Study questions on a minibinder for a Pseudomonadota methyltransferase

The target is a methyltransferase from Pseudomonadota, possibly one domain of it, and the binder is a 94-residue minibinder.

Target sequence: MRGDSVEYKLLEQWVKGLRPQDFYLTVEVGVREGYGTLIITDALKDKNYFHVGIDPYGDLLYKHLDKQIDRENGTIAYWTDFEGRPLVNEDGTPKVPTYPNSMKQTFLSQFKNHENFILYQLEDTEYFNLFGGGLPIYQNGQKKLVNVYDFVHFDGPHTTEKVLEEVMFFAPRSRVGTRFVFDDQKVYEMSKIAYILEHFGFKTKEMGDDKCMLEKTE

Starting binder sequence: GKRKIGYLFFSVGDEDIFVFLRKGKYIAIILYSSDDKVEIVKDSLEDAINELKEKVKKTNPDIEVSLDPDTNTVTIKSKKETLKGPFVEYEIND

A model of the two together, with the target as the first chain:
């Protein structure tokens, strides 16, 4: 199974490049088996941080691309080989990705000894509805109610509408130095996202082939 | 410091994006369409919505915008769909 972005080195660099702070609240929308989670938490291992993962798993099917072809198999992203060609079932149809609860168990097994994270098995909109007023965190003998995010990795659905919905939650809950990283930024209208983010003080700082990073500078 | 945040957005027909946000003491509305961007900045949501109504009559006549002031619920109606949502504000400390 190939689930990893080719540009996780950039993700690592961008986490390490966060401004010095006393505490970091980080989040990923889309977790799967936790490779992005590992990179982010390893980069912050000597820092005071808390990481949030948001992924419904459960074999939910959802619209992956802005321009969905309405066929029985058509709109679901599919597994590919290293050359980008669809992996196929024995009947010749493309294999669709599955996000089962067993994938969640794989993630949790990798993180059984990590203390500074939580996984919410929720759709992103359910997380937003529950935690719009802040996220309670219990850490180092203290309860904190935190509502400002320092690093967000947008690795969920790749439609402009869903990415914008996620951005509209996190952008107001940001501060100077907050970084947003977008996966697969070429498959949705990233220029619209970036334009809206300018109203929250974000600027595009780096563009990779598949990931880009915007930072709140004002 | 303490600040208010508030946001609401609609994606209408995969072509038009309406964004409503708290921008300091002002309310901003951004209408983002293919080649055009419209920005409205007012002291209140009600005033901003009233100006948006006038602008869409001219530029997007198939779209109707309304506000229920009792619930701060914005409704956008097009030929294809009706979308609605409350404009909810929070106070945060950064």
């Amino acid at each position: 199974m190939r689930g990893d972005s080719v540009e996780y080195k950039l993700l690592e660099q961008w986490v390490k490049g966060l401004r010095p702070q006393d505490f970091y609240l980080t989040v990923e929308v889309g977790v799967r088996e936790g490779y992005g989670t590992l990179i982010i938490t390893d980069a912050l291992k000597d820092k005071n941080y808390f990481h949030v993962g948001i992924d419904p798993y459960g074999d939910l099917l959802y619209k992956h691309l802005d321009k969905q072809i309405d066929r029985e198999n058509g709109t679901i992203a599919y597994w590919t080989d290293f050359e980008g060609r669809p992996l196929v079932n024995e009947d010749g149809t493309p294999k669709v990705p599955t996000y089962p609860n067993s994938m969640k168990q794989t993630f949790l097994s990798q993180f059984k000894n990590h203390e500074n994270f939580i996984l919410y098995q929720l759709e992103d909109t359910e997380y937003f509805n529950l935690f719009g007023g802040g996220l309670p965190i219990y850490q180092n003998g203290q309860k904190k109610l935190v509502n400002v995010y320092d690093f967000v990795h947008f690795d969920g659905p790749h439609t402009t509408e869903k990415v914008l919905e996620e951005v509209m939650f996190f952008a107001p809950r940001s501060r100077v130095g907050t970084r947003f990283v977008f996966d697969d930024q070429k498959v949705y209208e990233m220029s619209k996202i970036a334009y809206i983010l300018e109203h929250f003080g974000f600027k595009t700082k780096e563009m990779g082939d598949d990931k880009c990073m915007l930072e709140k500078t004002e | 410091g303490k600040r208010k945040i508030g946001y609401l957005f609609f994606s209408v027909g995969d072509e038009d994006i309406f964004v409503f946000l708290r921008k300091g003491k002002y309310i901003a509305i951004i209408l983002y369409s293919s080649d055009d961007k419209v920005e409205i900045v007012k002291d209140s949501l009600e005033d901003a919505i009233n100006e948006l109504k006038e602008k869409v009559k001219k530029t997007n006549p198939d779209i109707e915008v309304s506000l229920d002031p009792d619930t701060n619920t914005v409704t956008i109606k097009s030929k294809k769909e009706t979308l609605k949502g409350p404009f909810v504000e929070y106070e945060i400390n950064d």

All structures and outcomes here are computed, not measured, so real binding may differ from what the models predict.

1. Step one applies Arg3Tyr/Asp16Phe/Asp36Lys to the starting design. Is this variant expected to keep, gain or lose binding to the target? Result: Likely to gain binding, by a large predicted margin, so all three mutations enter the working design. Arg3, on the binder's first strand, uses its side chain to hydrogen bond to the backbone of the target's Pro172 and Ser174; Tyr3 keeps only the Pro172 bond. Phe16 and Lys36 make no steady contact, nor did the residues they replace. The binder shifts, and its Leu21 now reaches the target's Met168 and His199. The contacts do not show which mutation matters.

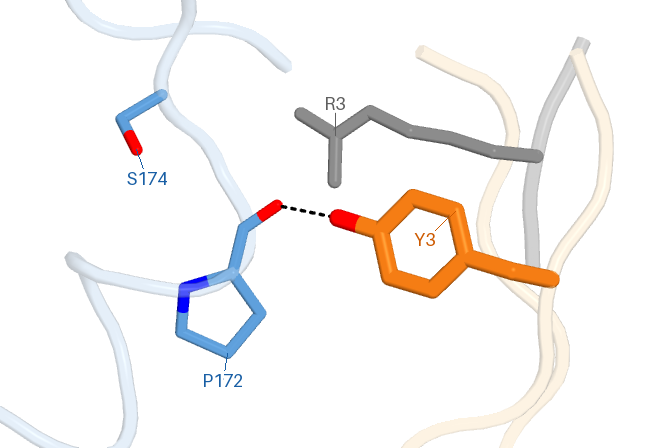
Close-up of Arg3Tyr with the target's Pro172 and Ser174; the old side chain is gray, the new one orange and the target's residues blue. In every panel, a dashed line is a polar contact in that particular model; the text follows the consensus of the predictions, so the two can differ.

2. Before ordering Leu21Ala/Leu31Phe, ask: does it hurt binding to the target? Result: Yes, predicted binding suffers badly, and the working design stands. Leu21, on strand 3, covers the target's Met168 and His199; Leu31, on strand 4, lies against Lys192, Tyr195 and Ile196. The variant's placement is too uncertain to read new contacts. Ala is much smaller than Leu, which may leave the Met168 area poorly covered, but the two mutations are not separated.

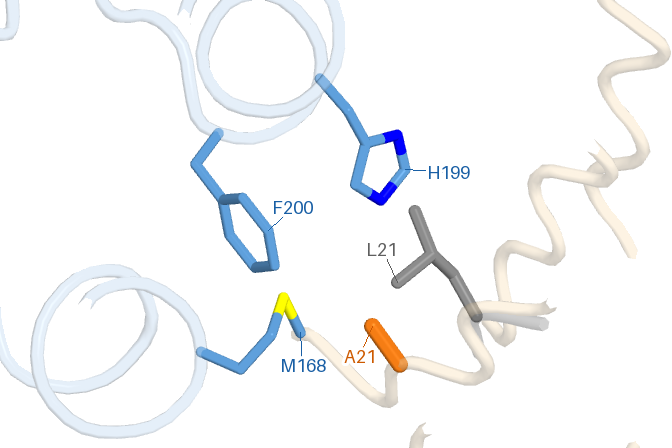
Close-up of Leu21Ala with the target's Met168, His199 and Phe200.

3. True or false: relative to the working design, Phe9Lys/Tyr32Ile/Lys37Ser would favor binding to the target. Result: False; it is predicted to disfavor binding strongly, and nothing is carried forward. Phe9, on strand 2, rests on the target's Glu161, Leu164 and Glu165. Tyr32 makes a backbone hydrogen bond to Lys192, and Lys37 lies along Tyr195. The model does not settle on a pose for the variant. One possible reason is that Lys9 gives up an aromatic, nonpolar surface beside Leu164.

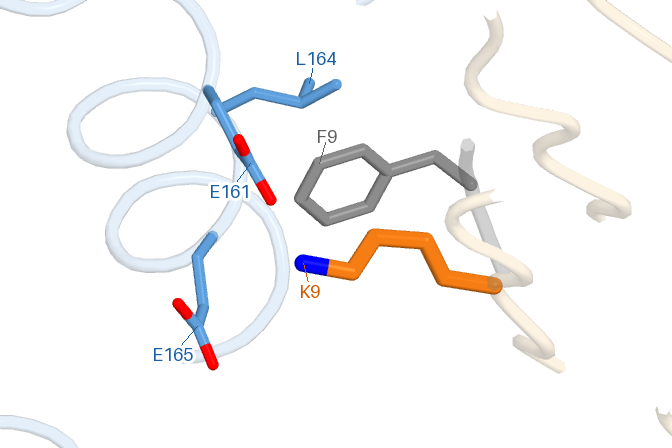
Close-up of Phe9Lys with the target's Glu161, Leu164 and Glu165.

4. Is the Ile5Pro/Tyr7Glu/Ser34Asn variant a stronger binder? Result: No, it is predicted to bind about as well, and the working design is unchanged. Pro5 loses the contact Ile5 had with the target's Pro172 and Phe200, while Glu7 still touches Met168, as Tyr7 did. Asn34 drops a slight contact with Lys192. Tyr3 loses its bond to Pro172, but Ile29 gains Ile196 and Ser11 gains Glu161. These gains may offset the losses.

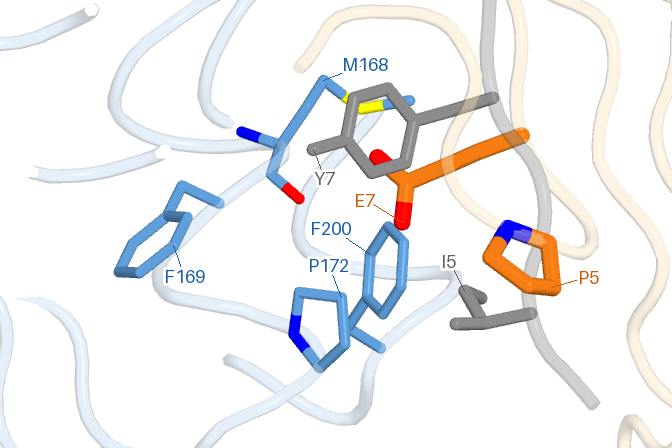
Close-up of Tyr7Glu and Ile5Pro with the target's Met168, Phe169, Pro172 and Phe200.

5. Is the Leu31Tyr/Lys37Asn/Glu39Asp variant expected to keep, gain or lose binding? Result: Likely to lose binding, with a large predicted drop, so the working design stays. Tyr31 holds only the target's Lys192, where Leu31 also covers Tyr195 and Ile196. Asn37 no longer meets Tyr195. On strand 5, Glu39 hydrogen bonds to Tyr195 and His199; Asp39 keeps only the Tyr195 bond. Asp is shorter than Glu, which may explain the lost reach. The whole binder also shifts.

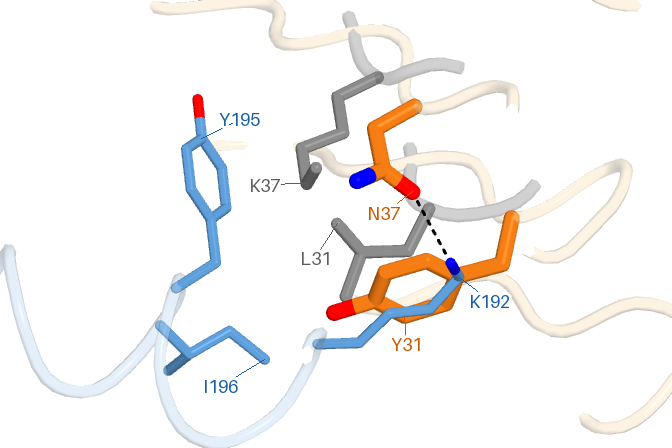
Close-up of Leu31Tyr and Lys37Asn with the target's Lys192, Tyr195 and Ile196.

6. Before ordering Tyr3Phe/Val19Glu/Lys37Arg, ask: does it hurt binding? Result: Yes, binding is predicted to suffer greatly, and the mutations are dropped. In the working design, Tyr3 hydrogen bonds to the backbone of the target's Pro172, Val19 on strand 3 sits against Ile196, and Lys37 lies on Tyr195. No dependable pose emerges for the variant. Glu19 would place a charge where a nonpolar side chain met Ile196, a plausible but unisolated cause.

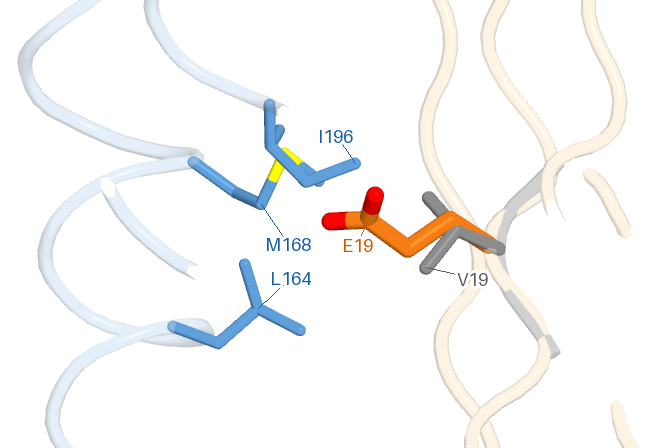
Close-up of Val19Glu, with the variant laid onto the earlier design's pose, and the target's Leu164, Met168 and Ile196.

7. True or false: relative to the working design, Glu39Gln/Ile92Pro would favor binding. Result: False; it is predicted to disfavor binding strongly, and the working design remains. Glu39 hydrogen bonds to the target's Tyr195 and His199, while Ile92, on strand 9, covers Pro172 and Arg173. The variant's new contacts cannot be read with confidence. Gln can still hydrogen bond but lacks Glu's negative charge, which may matter here. The proline could equally be responsible.

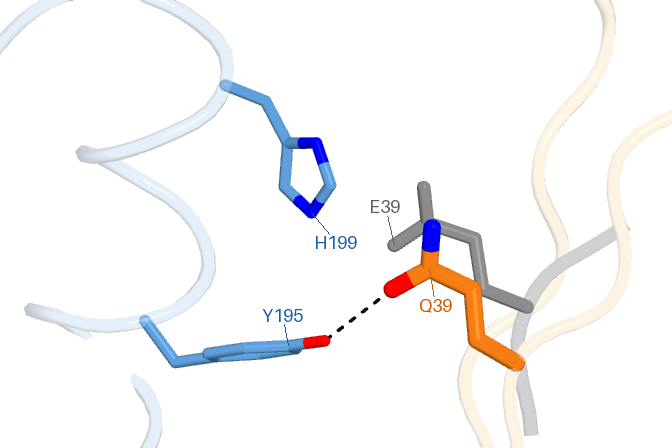
Close-up of Glu39Gln with the target's Tyr195 and His199.

8. Is the Ser33Thr/Lys37Pro variant a stronger binder? Result: No, it is predicted to be a much weaker binder, and neither mutation is kept. Ser33, in a loop, makes only slight contact with the target's Glu189 and Lys192. Lys37 lies against Tyr195. The modelled variant has no reliable position on the target. Pro is far shorter than Lys, so Tyr195 may be left less covered.

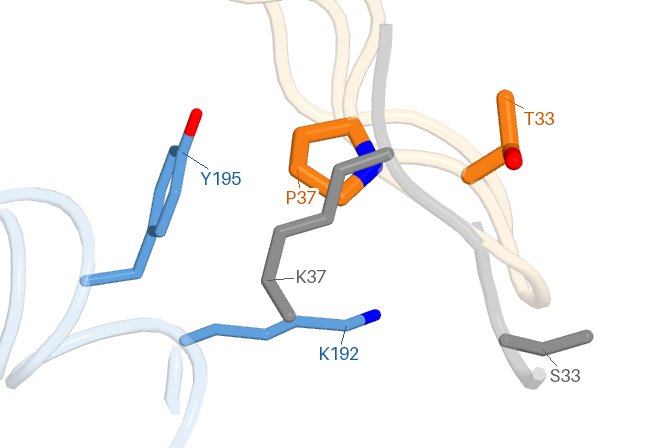
Close-up of Lys37Pro and Ser33Thr with the target's Lys192 and Tyr195.

9. Is the Tyr7Gln/Ile27Leu variant expected to keep, gain or lose binding? Result: Likely to lose binding, a plain predicted loss, so the working design holds. Gln7 still touches the target's Met168 and adds a side-chain hydrogen bond to its backbone. Leu27 keeps Ile27's contact with His199. These contacts do not explain the loss. Elsewhere, the binder's Lys23 comes near the target's Lys216, and their like charges may repel.

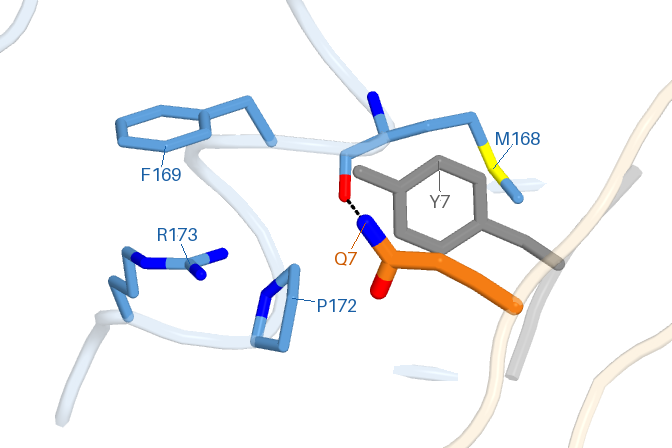
Close-up of Tyr7Gln with the target's Met168, Phe169, Pro172 and Arg173.

10. Before ordering Lys23Ile/Ile27Met, ask: does it hurt binding? Result: Yes, predicted binding suffers badly, and the working design is retained. Lys23, in a loop, lies on the target's Phe200, and Ile27, on strand 4, meets His199. The model cannot place the variant confidently, so its contacts offer no explanation and neither mutation can be singled out.

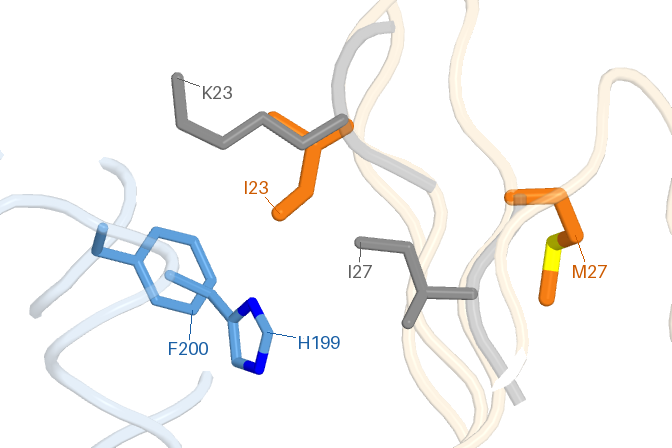
Close-up of Lys23Ile and Ile27Met with the target's His199 and Phe200.

11. True or false: relative to the working design, Phe9Ala/Leu21Tyr/Ile92Met would favor binding. Result: False; it is predicted to disfavor binding, and the working design is kept. Ala9 has only a faint contact with the target's Met168, whereas Phe9 covers Glu161, Leu164 and Glu165. Tyr21 loses Met168 and His199. Met92 trades Pro172 for Asn147 and keeps Arg173. The binder shifts, and Phe16 takes up Glu161 and Leu164. Ala9 may simply be too small to fill Phe9's place.

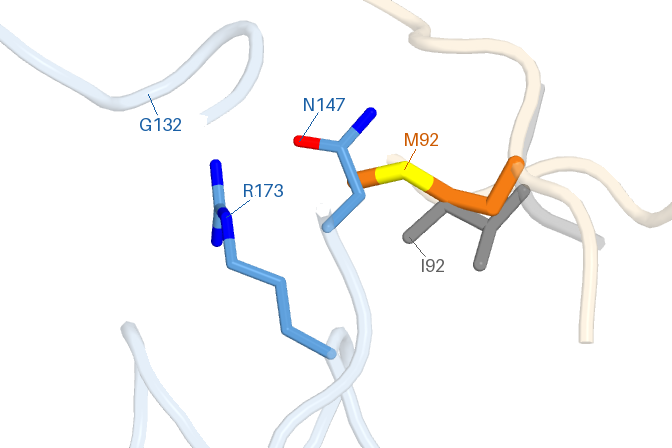
Close-up of Ile92Met, with the old binder laid onto the new pose, and the target's Gly132, Asn147 and Arg173.

12. Is the Lys55Glu/Tyr90Glu variant a stronger binder? Result: Yes, much stronger by prediction, and both mutations join the working design. Tyr90, on strand 9, makes no steady contact; Glu90 forms a salt bridge with the target's Arg173. Position 55, on a helix, touches nothing before or after. The pose shifts: Tyr3 adds a bond to Ser174's backbone and Tyr7 gains Phe169, while Leu21 loses Met168 and His199. The new pairing of opposite charges may help, though the mutations were not tested apart.

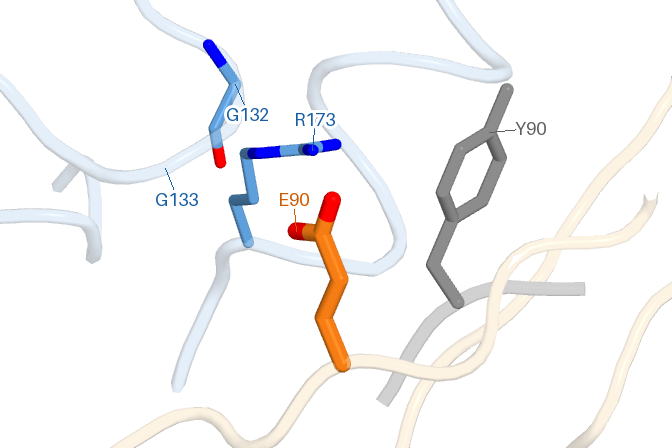
Close-up of Tyr90Glu with the target's Gly132, Gly133 and Arg173.

13. Is the Tyr7Glu/Leu8Val/Val88Lys variant expected to keep, gain or lose binding? Result: Likely to lose binding, with a large predicted drop, so the working design stays. Tyr7 now covers the target's Met168, Phe169, Pro172 and Arg173, and hydrogen bonds to Arg173. Leu8 makes slight contact with Met168, and Val88 makes none. The variant's pose is unresolved, so the cause stays open and Glu7 cannot be blamed on its own.

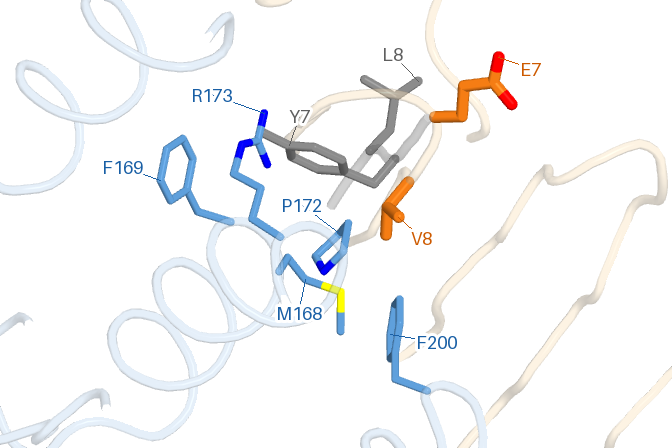
Close-up of Tyr7Glu and Leu8Val with the target's Met168, Phe169, Pro172, Arg173 and Phe200.

14. Before ordering Tyr3Met/Phe20His/Ile92Thr, ask: does it hurt binding? Result: Yes, binding is predicted to suffer greatly, and the working design stands. Tyr3's side chain bonds to the backbone of the target's Pro172 and Ser174; Met3 makes no steady contact. His20 keeps His199 and Phe200 but loses Met168, and Thr92 loses Asn147. Met cannot replace Tyr's hydrogen bonds, which may be part of the cost.

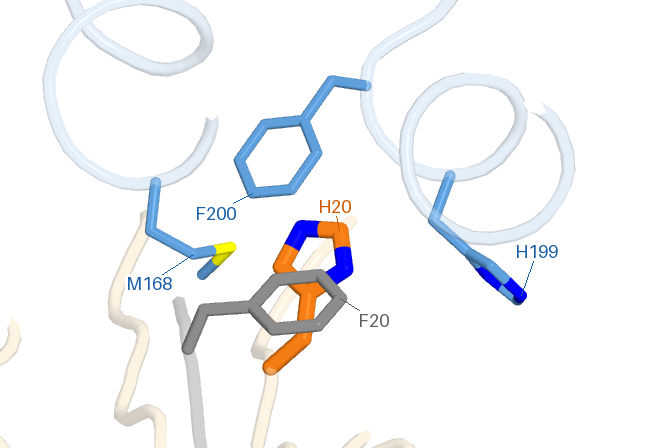
Close-up of Phe20His with the target's Met168, His199 and Phe200.

15. True or false: relative to the working design, Leu8Asp/Phe9Ala would favor binding. Result: False; it is predicted to disfavor binding strongly, and neither mutation is kept. Phe9 covers the target's Glu161, Leu164, Glu165 and Met168, while Ala9 reaches none of them steadily. Asp8 loses Leu8's slight touch on Met168. The small Ala probably leaves this patch uncovered, though Asp8 may contribute.

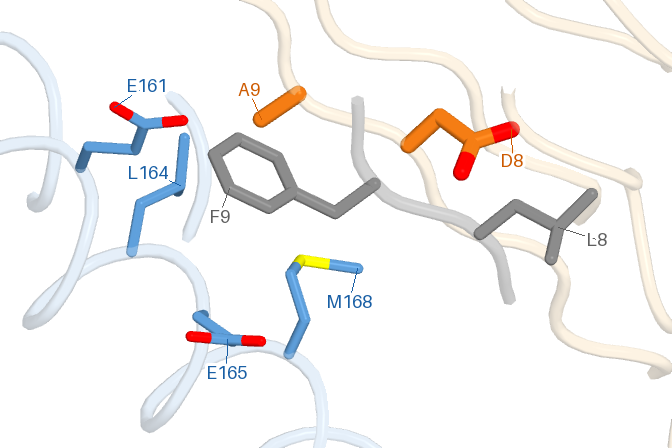
Close-up of Phe9Ala and Leu8Asp with the target's Glu161, Leu164, Glu165 and Met168.

16. Is the Leu31Gly/Tyr32Asn variant a stronger binder? Result: No, it is predicted to be a weaker binder, and the working design continues. Gly31 barely meets the target's Lys192, where Leu31 also covers Tyr195 and Ile196. Asn32 loses the backbone hydrogen bond Tyr32 makes to Lys192. Phe9 gains Thr160 and Phe16 gains Lys192, apparently without making up the difference. Gly has no side chain to cover this nonpolar surface, a likely factor.

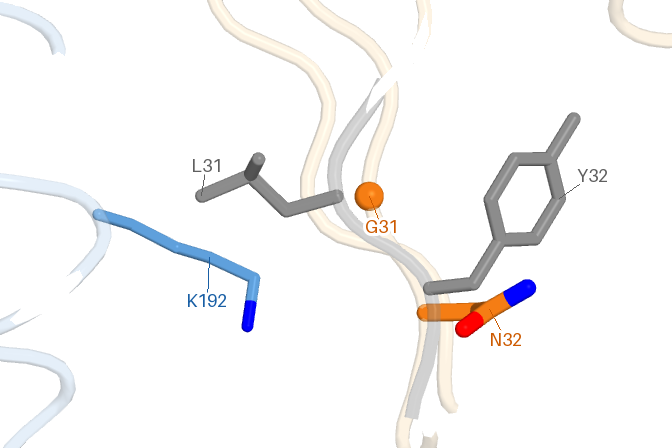
Close-up of Leu31Gly and Tyr32Asn, with the old binder laid onto the new pose, and the target's Lys192.

17. Is the Phe18Tyr/Asn60Gln variant expected to keep, gain or lose binding? Result: Likely to lose binding, by a large predicted margin, so the working design is unchanged. Tyr18, on strand 3, still covers the target's Leu164, Met168 and Ile196, and adds a side-chain hydrogen bond to Leu164's backbone. Position 60 touches nothing either way. Tyr7 loses Pro172 and its bond to Arg173. Tyr's polar hydroxyl may be a poor fit among nonpolar neighbors.

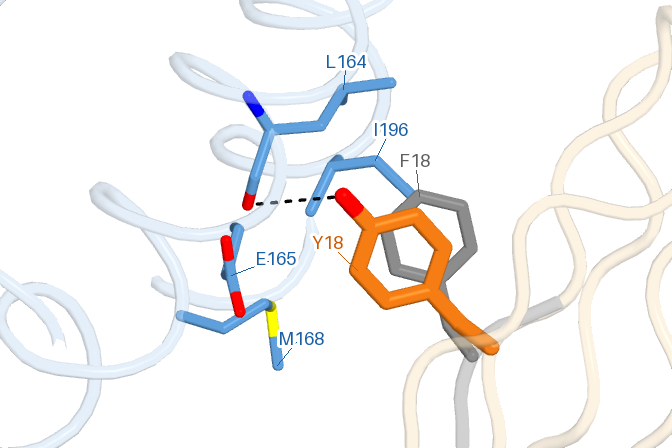
Close-up of Phe18Tyr with the target's Leu164, Glu165, Met168 and Ile196.

18. Before ordering Tyr7Glu/Glu15Leu, ask: does it hurt binding? Result: No, it is predicted to help, a plain gain, and both mutations enter the working design. Glu7 keeps the target's Met168 and Pro172, gives up Phe169, and replaces Tyr7's hydrogen bond to Arg173 with a salt bridge. Leu15 makes no steady contact, like Glu15 before it. Glu91 gains a backbone hydrogen bond to Asn147, while Asp94 loses Val148. Opposite charges at Glu7 and Arg173 may favor the change, but Leu15's share is unknown.

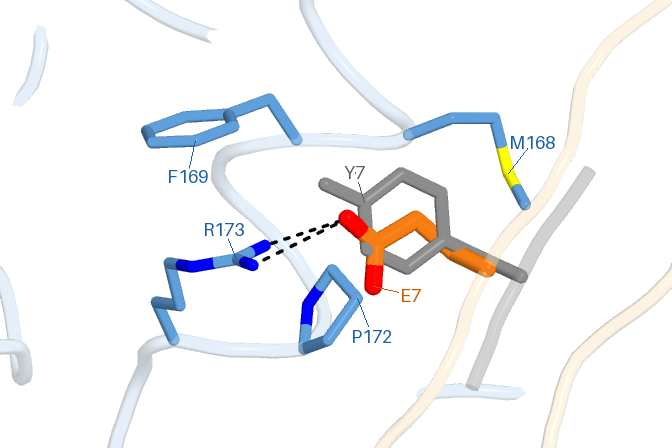
Close-up of Tyr7Glu with the target's Met168, Phe169, Pro172 and Arg173.

The design from this last step is the best overall, with predicted binding far stronger than the start. It carries Arg3Tyr, Tyr7Glu, Glu15Leu, Asp16Phe, Asp36Lys, Lys55Glu and Tyr90Glu.

Final binder sequence: GKYKIGELFFSVGDLFIFVFLRKGKYIAIILYSSDKKVEIVKDSLEDAINELKEEVKKTNPDIEVSLDPDTNTVTIKSKKETLKGPFVEEEIND

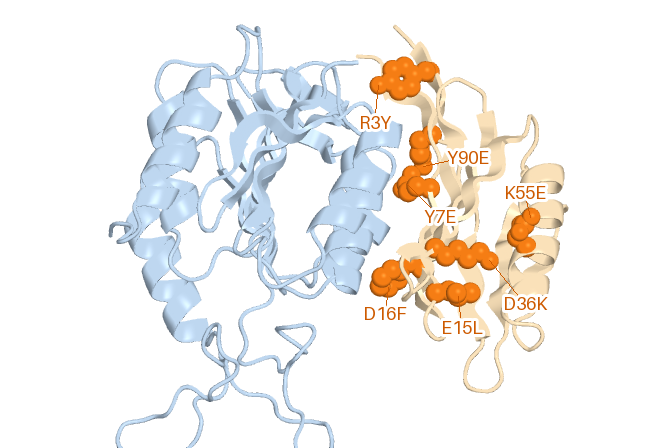
The whole final complex, with the target pale blue, the binder pale orange and the side chains that differ from the start as orange spheres.

What this target wants from a binder

The predictions favor nonpolar side chains on the central strands, facing the target's Leu164, Met168, Ile196 and Phe200. Phe9, Phe18, Phe20 and Leu31 carry this surface. Small or charged replacements at 9 fared worse, and at 31 even Phe and Tyr did, so size and shape seem to matter as well as greasiness. Near the target's Tyr195 and His199, the predictions favor keeping Glu39 and Lys37; every replacement tried there came with a loss. At the edge, Tyr3 suits the exposed backbone of Pro172 and Ser174, and Ile92 did better than Pro, Met or Thr. Beside Arg173, an acidic residue looks useful at 7 or 90, but Glu7 came with a neutral, a poor and a good result in different company, and Glu90's salt bridge is not among the final design's main contacts. Avoid trimming the nonpolar core or adding polar groups to it. Most mutations were tested together, so these are leads to test singly, not settled rules.